The target is bacterial 7,8-dihydroneopterin aldolase.

Target sequence: MDRIHVTGMRFYGYHGVFAEETKLGQRFNVDLSIGLALAEAGRTDDLTKSVNYAELYEATKRVVEGEPLQLVEALADRIAKAVFALDERIQEASIKVIKPDPPIAGHYEHVAVEINRLRGDYA

Starting binder sequence: GLPQWMKDDLEVGANLVKRMEKADLKDLEEFKEAMEKLKQYVEKAEEMAEEEEVSEEEKLRLWFKRRILELLIKKAEELIKERKKEEQ

Folding the sequences together gives this model.
Amino acid sequence: MDRIHVTGMRFYGYHGVFAEETKLGQRFNVDLSIGLALAEAGRTDDLTKSVNYAELYEATKRVVEGEPLQLVEALADRIAKAVFALDERIQEASIKVIKPDPPIAGHYEHVAVEINRLRGDYA
Amino acid sequence: GLPQWMKDDLEVGANLVKRMEKADLKDLEEFKEAMEKLKQYVEKAEEMAEEEEVSEEEKLRLWFKRRILELLIKKAEELIKERKKEEQ
Repeated sequence: MDRIHVTGMRFYGYHGVFAEETKLGQRFNVDLSIGLALAEAGRTDDLTKSVNYAELYEATKRVVEGEPLQLVEALADRIAKAVFALDERIQEASIKVIKPDPPIAGHYEHVAVEINRLRGDYA
Repeated sequence: GLPQWMKDDLEVGANLVKRMEKADLKDLEEFKEAMEKLKQYVEKAEEMAEEEEVSEEEKLRLWFKRRILELLIKKAEELIKERKKEEQ
């Protein structure tokens, strides 16, 4: 299935369970990939046959910068719901929520949760 | 130019200062406690870096984060002093 990607979105949020997360906040990066048919948009050069990158970004931003959640799994799920609500043509969504600097002692690039959803998961 | 992680850490620090400047005494104490705990995680990571093969950039990143936290904690202590004077 054809896909649109919005990768490396950077936000600041208060999601988590530890005080150093909920009080101080931290950076959250989001990678988003949606599946939809893009052949008609490509043939016609018609923006209304595709999904606007700006709308994908703003929907993601609204969720990440919205009410704090305890789990990044829940955050990713809320992003998926918001994305599917943008356009009924979106059939698949893959969301990766990344914590670059979690309050965990160790040496790693980041921690992350990736979810994959079909539109039918929210029917 | 500066690495992106350094720009990010500086921006986070600046925003925390702005939030602390608006905070009451109770919130300031909570900010300080959270920052001290985060600093402990960073210090532990620095100690582990002495025992592991860790890049020079990662060592610098940890050092820089600890230094920013030290400055933020000092700022919180100053604001706590000011709030206590205002309550007298």

Every structure and effect described here comes from computational modelling of the interface, not from measurement.

## Step 1: Leu16

In the binder's first helix, p.Leu16Val shortens a side chain that rests against target Leu24. The change is predicted to be tolerated, without gain, and the starting sequence remains the working design. Val16 only grazes target Tyr12 and Leu24, which suggests that the full reach of leucine is dispensable.

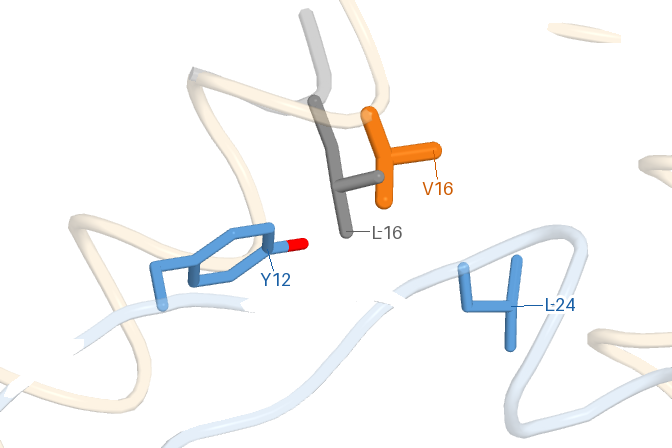
The p.Leu16Val site with target Tyr12 and Leu24, showing the old side chain in gray, the new one in orange and target residues in blue. Dashes in these pictures mark polar contacts in a single prediction; only those that persist from model to model count as bonds in the text.

## Step 2: Ala34 and Lys37

Two mutations, p.Ala34Phe and p.Lys37Tyr, put aromatic rings on the second helix. Ala34 sits against target Ala19 and Leu24, while Lys37 just brushes target Glu20. The pair is predicted to be severely damaging and is dropped. The model cannot place this binder reliably. Crowding where a methyl group used to fit is plausible, but neither mutation is tested alone.

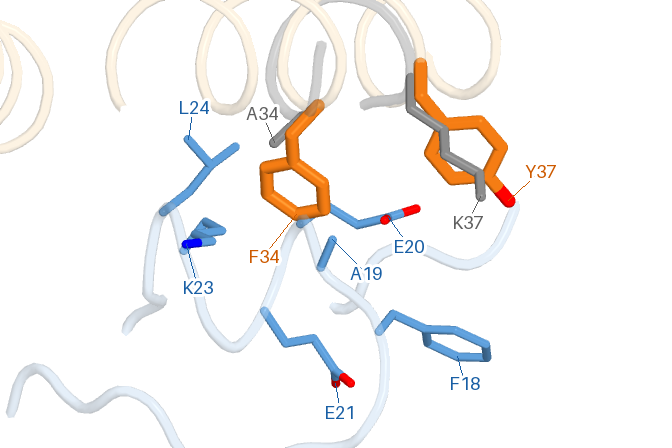
The p.Ala34Phe and p.Lys37Tyr variant laid onto the earlier design's pose, near target Ala19, Glu20 and Leu24.

## Step 3: Leu16, Tyr41 and Val54

This step combines p.Leu16His, p.Tyr41Arg and p.Val54Glu. Leu16 touches target Leu24, and Val54, in a loop, touches target His107. Tyr41, on the second helix, lies against target Glu20 and Pro103 and hydrogen-bonds to the glutamate. Predicted affinity decreases, so the working design stands. No dependable pose emerges; making three packing residues more polar at once may remove too much nonpolar contact.

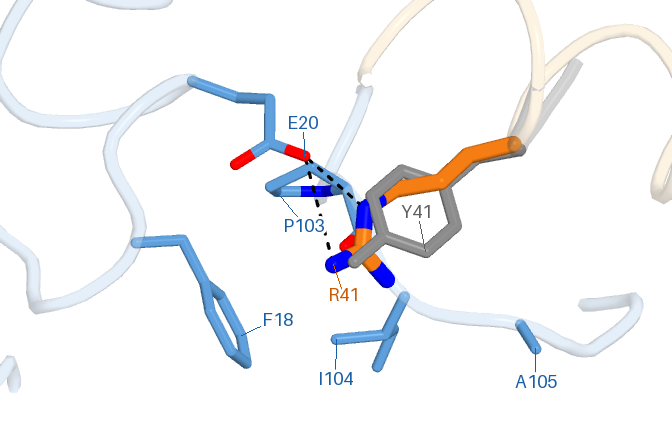
The p.Tyr41Arg site with target Glu20, Pro103 and Ala105.

## Step 4: Phe31

Phe31, on the second helix, leans on target Lys23, and p.Phe31Tyr adds a hydroxyl to its ring. The predicted effect is neutral, and phenylalanine stays. Tyrosine keeps the same contact, so the ring seems to supply what the lysine needs.

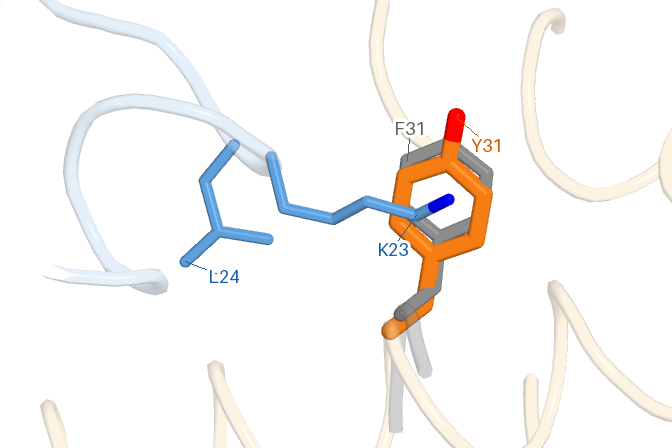
The p.Phe31Tyr site with target Lys23 and Leu24.

## Step 5: Arg19

The mutation p.Arg19His replaces a first-helix residue that packs against and hydrogen-bonds to target Tyr14, and also bonds to the backbone of target Lys23 and Leu24. It is predicted to weaken binding and is set aside. His19 loses these hydrogen bonds and scarcely reaches Tyr14. Arginine's length and multiple donor groups probably let it span a gap that histidine cannot.

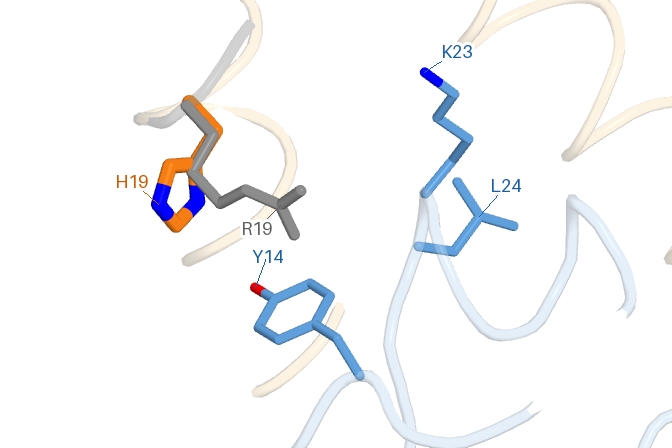
The p.Arg19His site with target Tyr14, Lys23 and Leu24.

## Step 6: Asn15

Asn15, on the first helix, has no lasting contact with the target before p.Asn15Arg lengthens it. The calculation favors this mutation, and it enters the working design. Arg15 lies against target Tyr12, and binder Val12 gains contact with target Arg27. A long side chain ending in a flat, positive group suits an aromatic ring, which may explain the benefit.

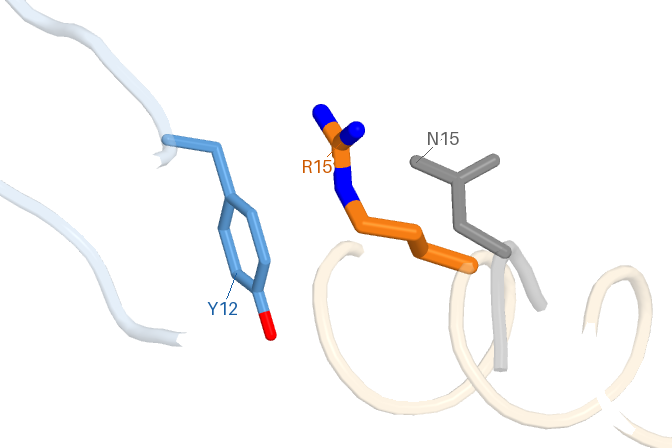
The p.Asn15Arg site with target Tyr12.

## Step 7: Gln4, Asp8 and Glu30

Here p.Gln4Tyr and p.Asp8Asn alter the first helix, and p.Glu30Tyr the second. Gln4 lightly touches target Arg10, Asp8 forms salt bridges with target Arg10 and Arg27, and Glu30 pairs with target Lys23. The predicted effect is strongly negative, and the set is discarded. The binder's placement becomes uncertain. Removing two acids that face positive residues is a likely cause, though the individual effects are unresolved.

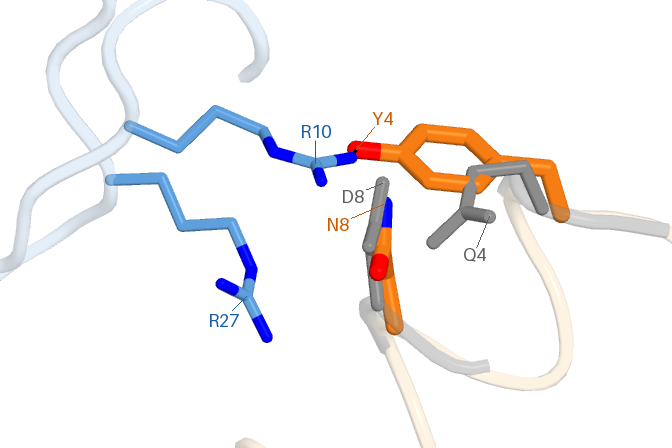
The p.Asp8Asn and p.Gln4Tyr sites with target Arg10 and Arg27.

## Step 8: Asp27, Ala45 and Val54

The mutations are p.Asp27Glu, p.Ala45Met and p.Val54Ala. On the second helix, Asp27 pairs with target Lys23 and the backbone of Ala45 hydrogen-bonds to target His107, which Val54 also touches. Together they are disfavored by the calculation and are not kept. Glu27 loses the salt bridge, Met45 rests on target Ala105 instead of bonding to His107, and Ala54 hardly reaches that histidine. The losses apparently outweigh the new packing.

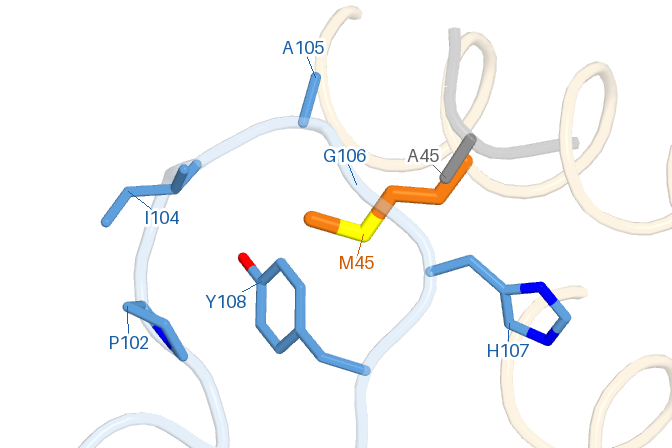
The p.Ala45Met site with target Ala105, Gly106 and His107.

## Step 9: Leu16, Lys37 and Glu58

This step brings together p.Leu16Met, p.Lys37Asn and p.Glu58Asn. Leu16 contacts target Leu24, Lys37 lies against target Glu20, and Glu58, on the third helix, skims target His107. The combination is predicted to be damaging and is left behind. Met16 retains its contact and Asn37 hydrogen-bonds to Glu20, but Asn58 leaves the interface. Binder Asp27 also loses its salt bridge and Tyr41 its packing on Glu20, which may cost more than the new bond returns.

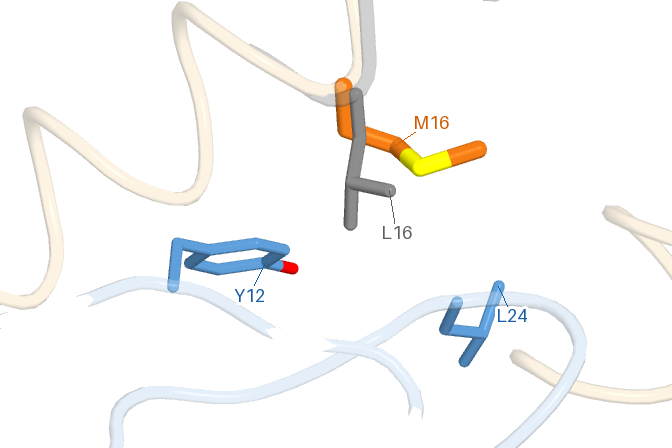
The p.Leu16Met site with target Tyr12 and Leu24.

## Step 10: Val12

With p.Val12Asp, an acid replaces a first-helix valine that touches target Tyr12 and Arg27. Predicted affinity is essentially unchanged, and the working design keeps valine. Asp12 still touches Tyr12, and both it and binder Glu11 form salt bridges with Arg27. However, binder Arg15 now lies near that same positive charge, and repulsion may offset the attraction.

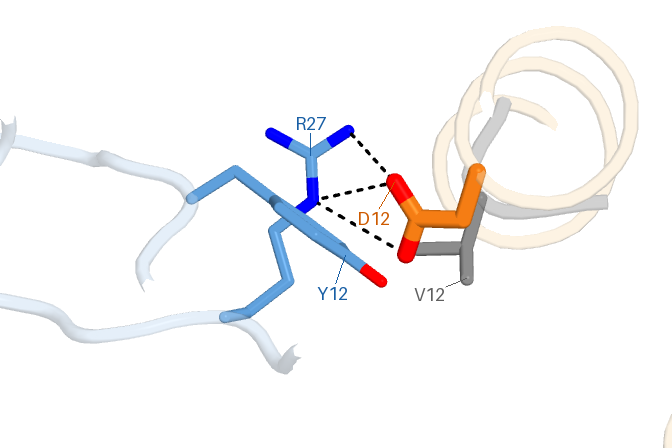
The p.Val12Asp site with target Tyr12 and Arg27.

## Step 11: Val12, Ala45 and Leu62

Now p.Val12Asp is joined by p.Ala45Gln and p.Leu62Asp. Val12 contacts target Tyr12 and Arg27, the Ala45 backbone bonds to target His107, and Leu62, on the third helix, barely meets that histidine. The trio is predicted to strengthen binding, and all three are carried forward.

Asp12 again pairs with Arg27. Gln45 lies along target Ala105 and Gly106 and hydrogen-bonds to the glycine's backbone, while Asp62 hydrogen-bonds to His107. Because Asp12 was neutral alone, the gain probably comes from giving this target loop polar partners, although positions 45 and 62 cannot be separated.

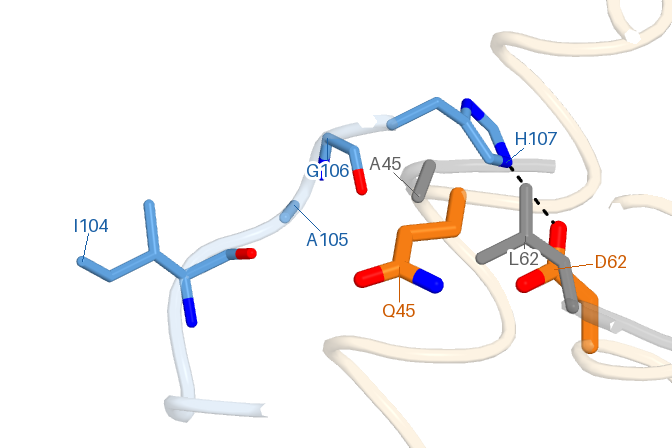
The p.Ala45Gln and p.Leu62Asp sites with target Ala105, Gly106 and His107.

## Step 12: Arg15

The mutation p.Arg15Asp reverses the charge of a residue that covers target Tyr12 and sits near the like-charged target Arg27. Predicted affinity falls sharply, so arginine is retained. Asp15 makes no steady contact with the target. Any relief from repulsion seems minor beside the loss of packing on the tyrosine.

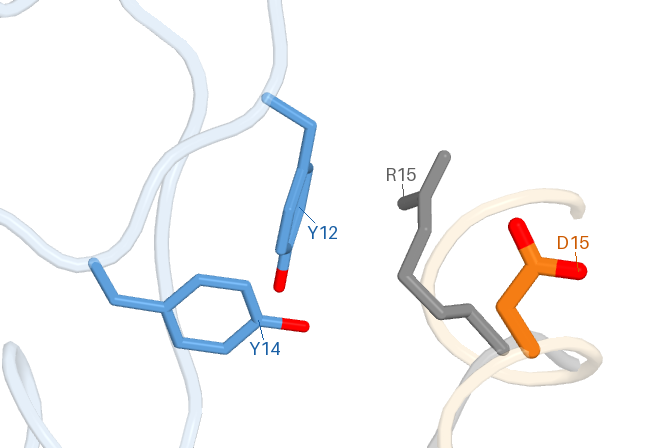
The p.Arg15Asp site with target Tyr12 and Tyr14.

## Step 13: Lys18 and Lys44

Next come p.Lys18Arg, at a first-helix position with no stable target contact, and p.Lys44Gln, where the second helix meets target Ala105. The pair is predicted to be tolerated but brings no advantage and is not adopted. Arg18 stays out of the interface and Gln44 still touches Ala105, so this contact appears not to require a charge.

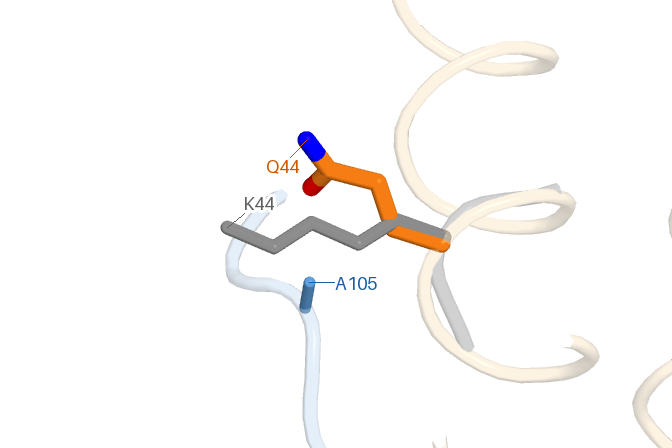
The p.Lys44Gln site with target Ala105.

## Step 14: Leu16

The mutation p.Leu16Val returns in the current working design, where Leu16 still rests on target Leu24. The calculation is again indifferent, and leucine stays. Val16 makes only glancing contact, while binder Phe31 picks up packing on Leu24, perhaps compensating.

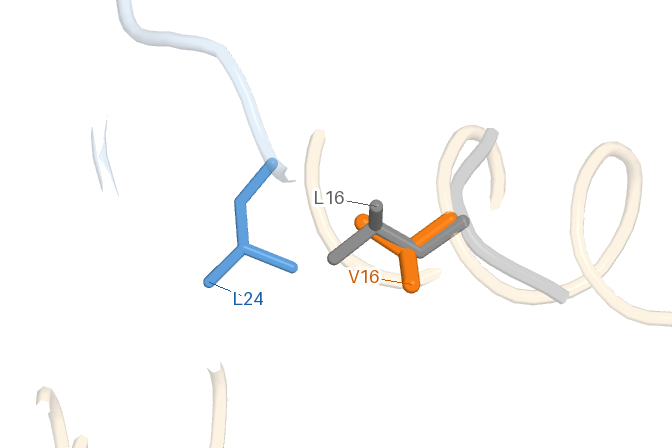
The p.Leu16Val site with target Leu24.

## Step 15: Asp12 and Leu16

In p.Asp12Leu and p.Leu16Asn, two first-helix positions trade polar and nonpolar character. Asp12 touches target Tyr12 and pairs with target Arg27, while Leu16 packs against target Leu24. The exchange is predicted to be advantageous, and both mutations join the working design.

Leu12 only brushes target Tyr12 and Gly25, but Asn16 keeps the Leu24 contact and adds a hydrogen bond to its backbone. Binder Glu11 gains packing on Tyr12, and Arg15 no longer lies close to Arg27. These changes may together outweigh the lost salt bridges from positions 8 and 12 to target Arg10 and Arg27, respectively, and the lost hydrogen bond from Arg19 to target Tyr14.

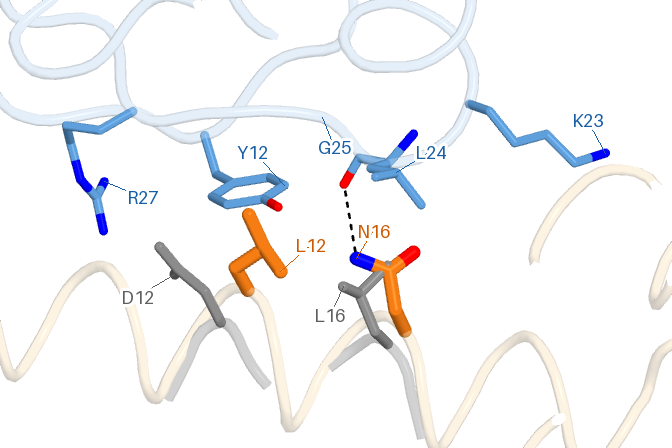
The p.Leu16Asn and p.Asp12Leu sites with target Tyr12, Leu24, Gly25 and Arg27.

## Step 16: Arg15 and Glu52

This step pairs p.Arg15Glu, at the contact with target Tyr12, with p.Glu52Asp, in a binder loop that grazes target His107. The predicted effect is negative, and neither is kept. Glu15 still touches Tyr12 and even hydrogen-bonds to target Tyr14, while Asp52 loses contact. The contacts do not readily explain the decline; an acid may simply suit the tyrosine ring less well than arginine.

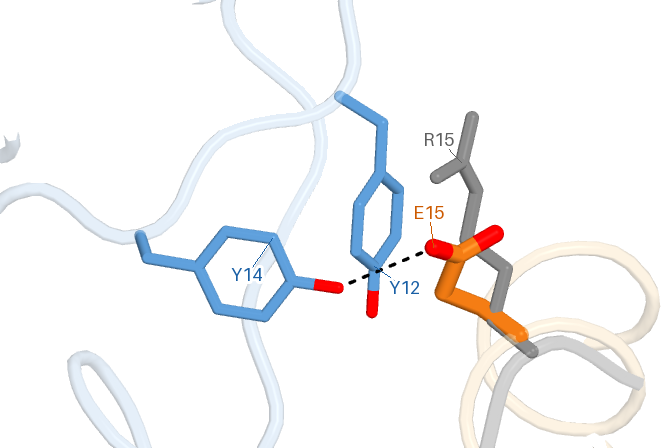
The p.Arg15Glu site with target Tyr12 and Tyr14.

## Step 17: Arg15, Asn16 and Gln45

The mutations p.Arg15Asn, p.Asn16His and p.Gln45Ala replace the residue covering target Tyr12 and those bonded to the backbone of target Leu24 and Gly106, respectively. They are predicted to weaken binding greatly and are rejected. Asn15 loses contact, His16 and Ala45 keep only faint ones, and both hydrogen bonds disappear. Binder Glu11 also releases target Tyr12 and Arg27, so the damage is probably shared among several sites.

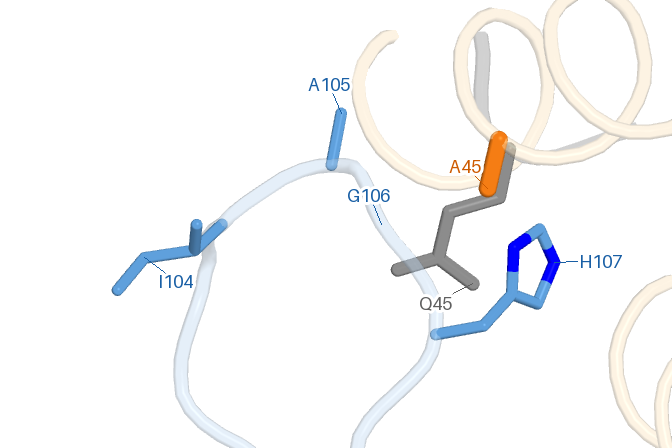
The p.Gln45Ala site with target Ala105, Gly106 and His107.

## Step 18: Asn16

On its own, p.Asn16Tyr enlarges the residue that touches target Leu24 and hydrogen-bonds to its backbone. The calculation strongly disfavors it, and asparagine remains. Tyr16 packs against Leu24 without the hydrogen bond, and binder Asp27 and Ala34 lose contact with target Lys23. Since leucine and valine also lack that bond yet were interchangeable earlier, the ring's bulk may add to the penalty by displacing its neighbors.

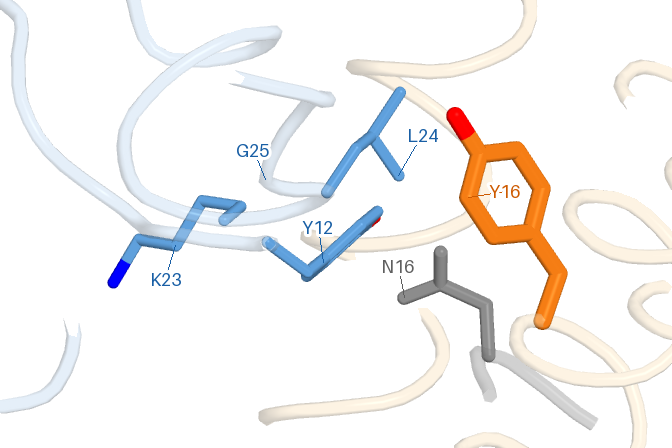
The p.Asn16Tyr site with target Tyr12, Lys23, Leu24 and Gly25.

## Step 19: Asp9 and Tyr41

The mutation p.Asp9Pro replaces a first-helix acid near the like-charged target Asp101. Alongside it, p.Tyr41Phe removes the hydroxyl from a residue that touches target Pro103 and hydrogen-bonds to target Glu20. A large decrease in affinity is predicted, and the working design is unchanged. The model finds no trustworthy arrangement. Proline may distort the helix and phenylalanine cannot make the side-chain hydrogen bond, so either could be responsible.

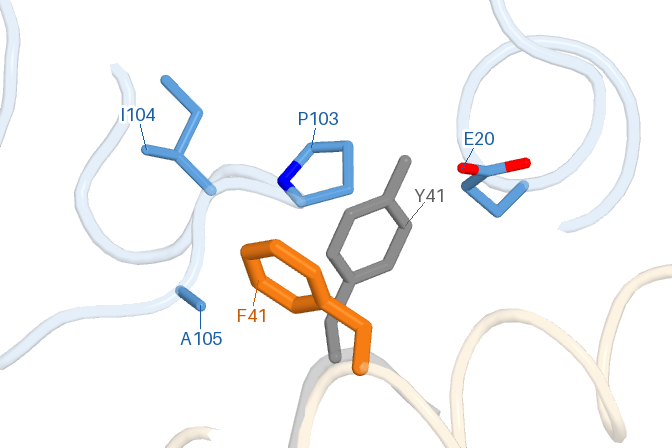
The p.Tyr41Phe variant laid onto the earlier design's pose, with target Glu20 and Pro103.

## What the target wants

The best design is the one from step 15, carrying p.Val12Leu, p.Asn15Arg, p.Leu16Asn, p.Ala45Gln and p.Leu62Asp relative to the start. Its interface is modelled with confidence, and its predicted binding is far stronger.

Final binder sequence: GLPQWMKDDLELGARNVKRMEKADLKDLEEFKEAMEKLKQYVEKQEEMAEEEEVSEEEKLRDWFKRRILELLIKKAEELIKERKKEEQ

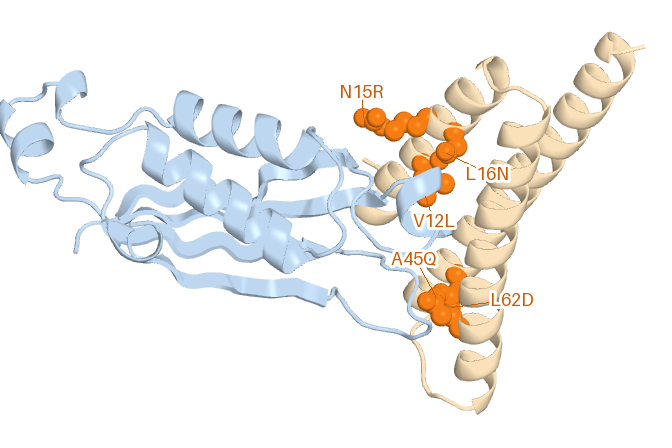
The whole final complex, with the target in pale blue, the binder in pale orange and side chains that differ from the start as orange spheres.

On the binder's first helix, the predictions favor long arginines at 15 and 19, against target Tyr12 and Tyr14, and a compact asparagine at 16 that bonds to the backbone of target Leu24. Position 12 is more permissive. Acids at binder positions 8 and 11 meet target Arg27, and those at 27 and 30 meet target Lys23.

On the second helix, the favored design keeps a ring at 31 against target Lys23, surrounds target Leu24 with Ala34, Met35 and Leu38, and uses Tyr41 to span target Glu20 and Pro103. Binder Gln45 and Asp62 supply hydrogen bonds to target Gly106 and His107, and Lys65 pairs with target Asp101. Several of these contacts are never tested individually.

The clearest things to avoid, according to the predictions, are aspartate at 15, tyrosine at 16 and histidine at 19. Combined mutations also caution against bulk at 34, neutralizing the acids at 8 and 30, replacing Tyr41 and putting proline in the first helix.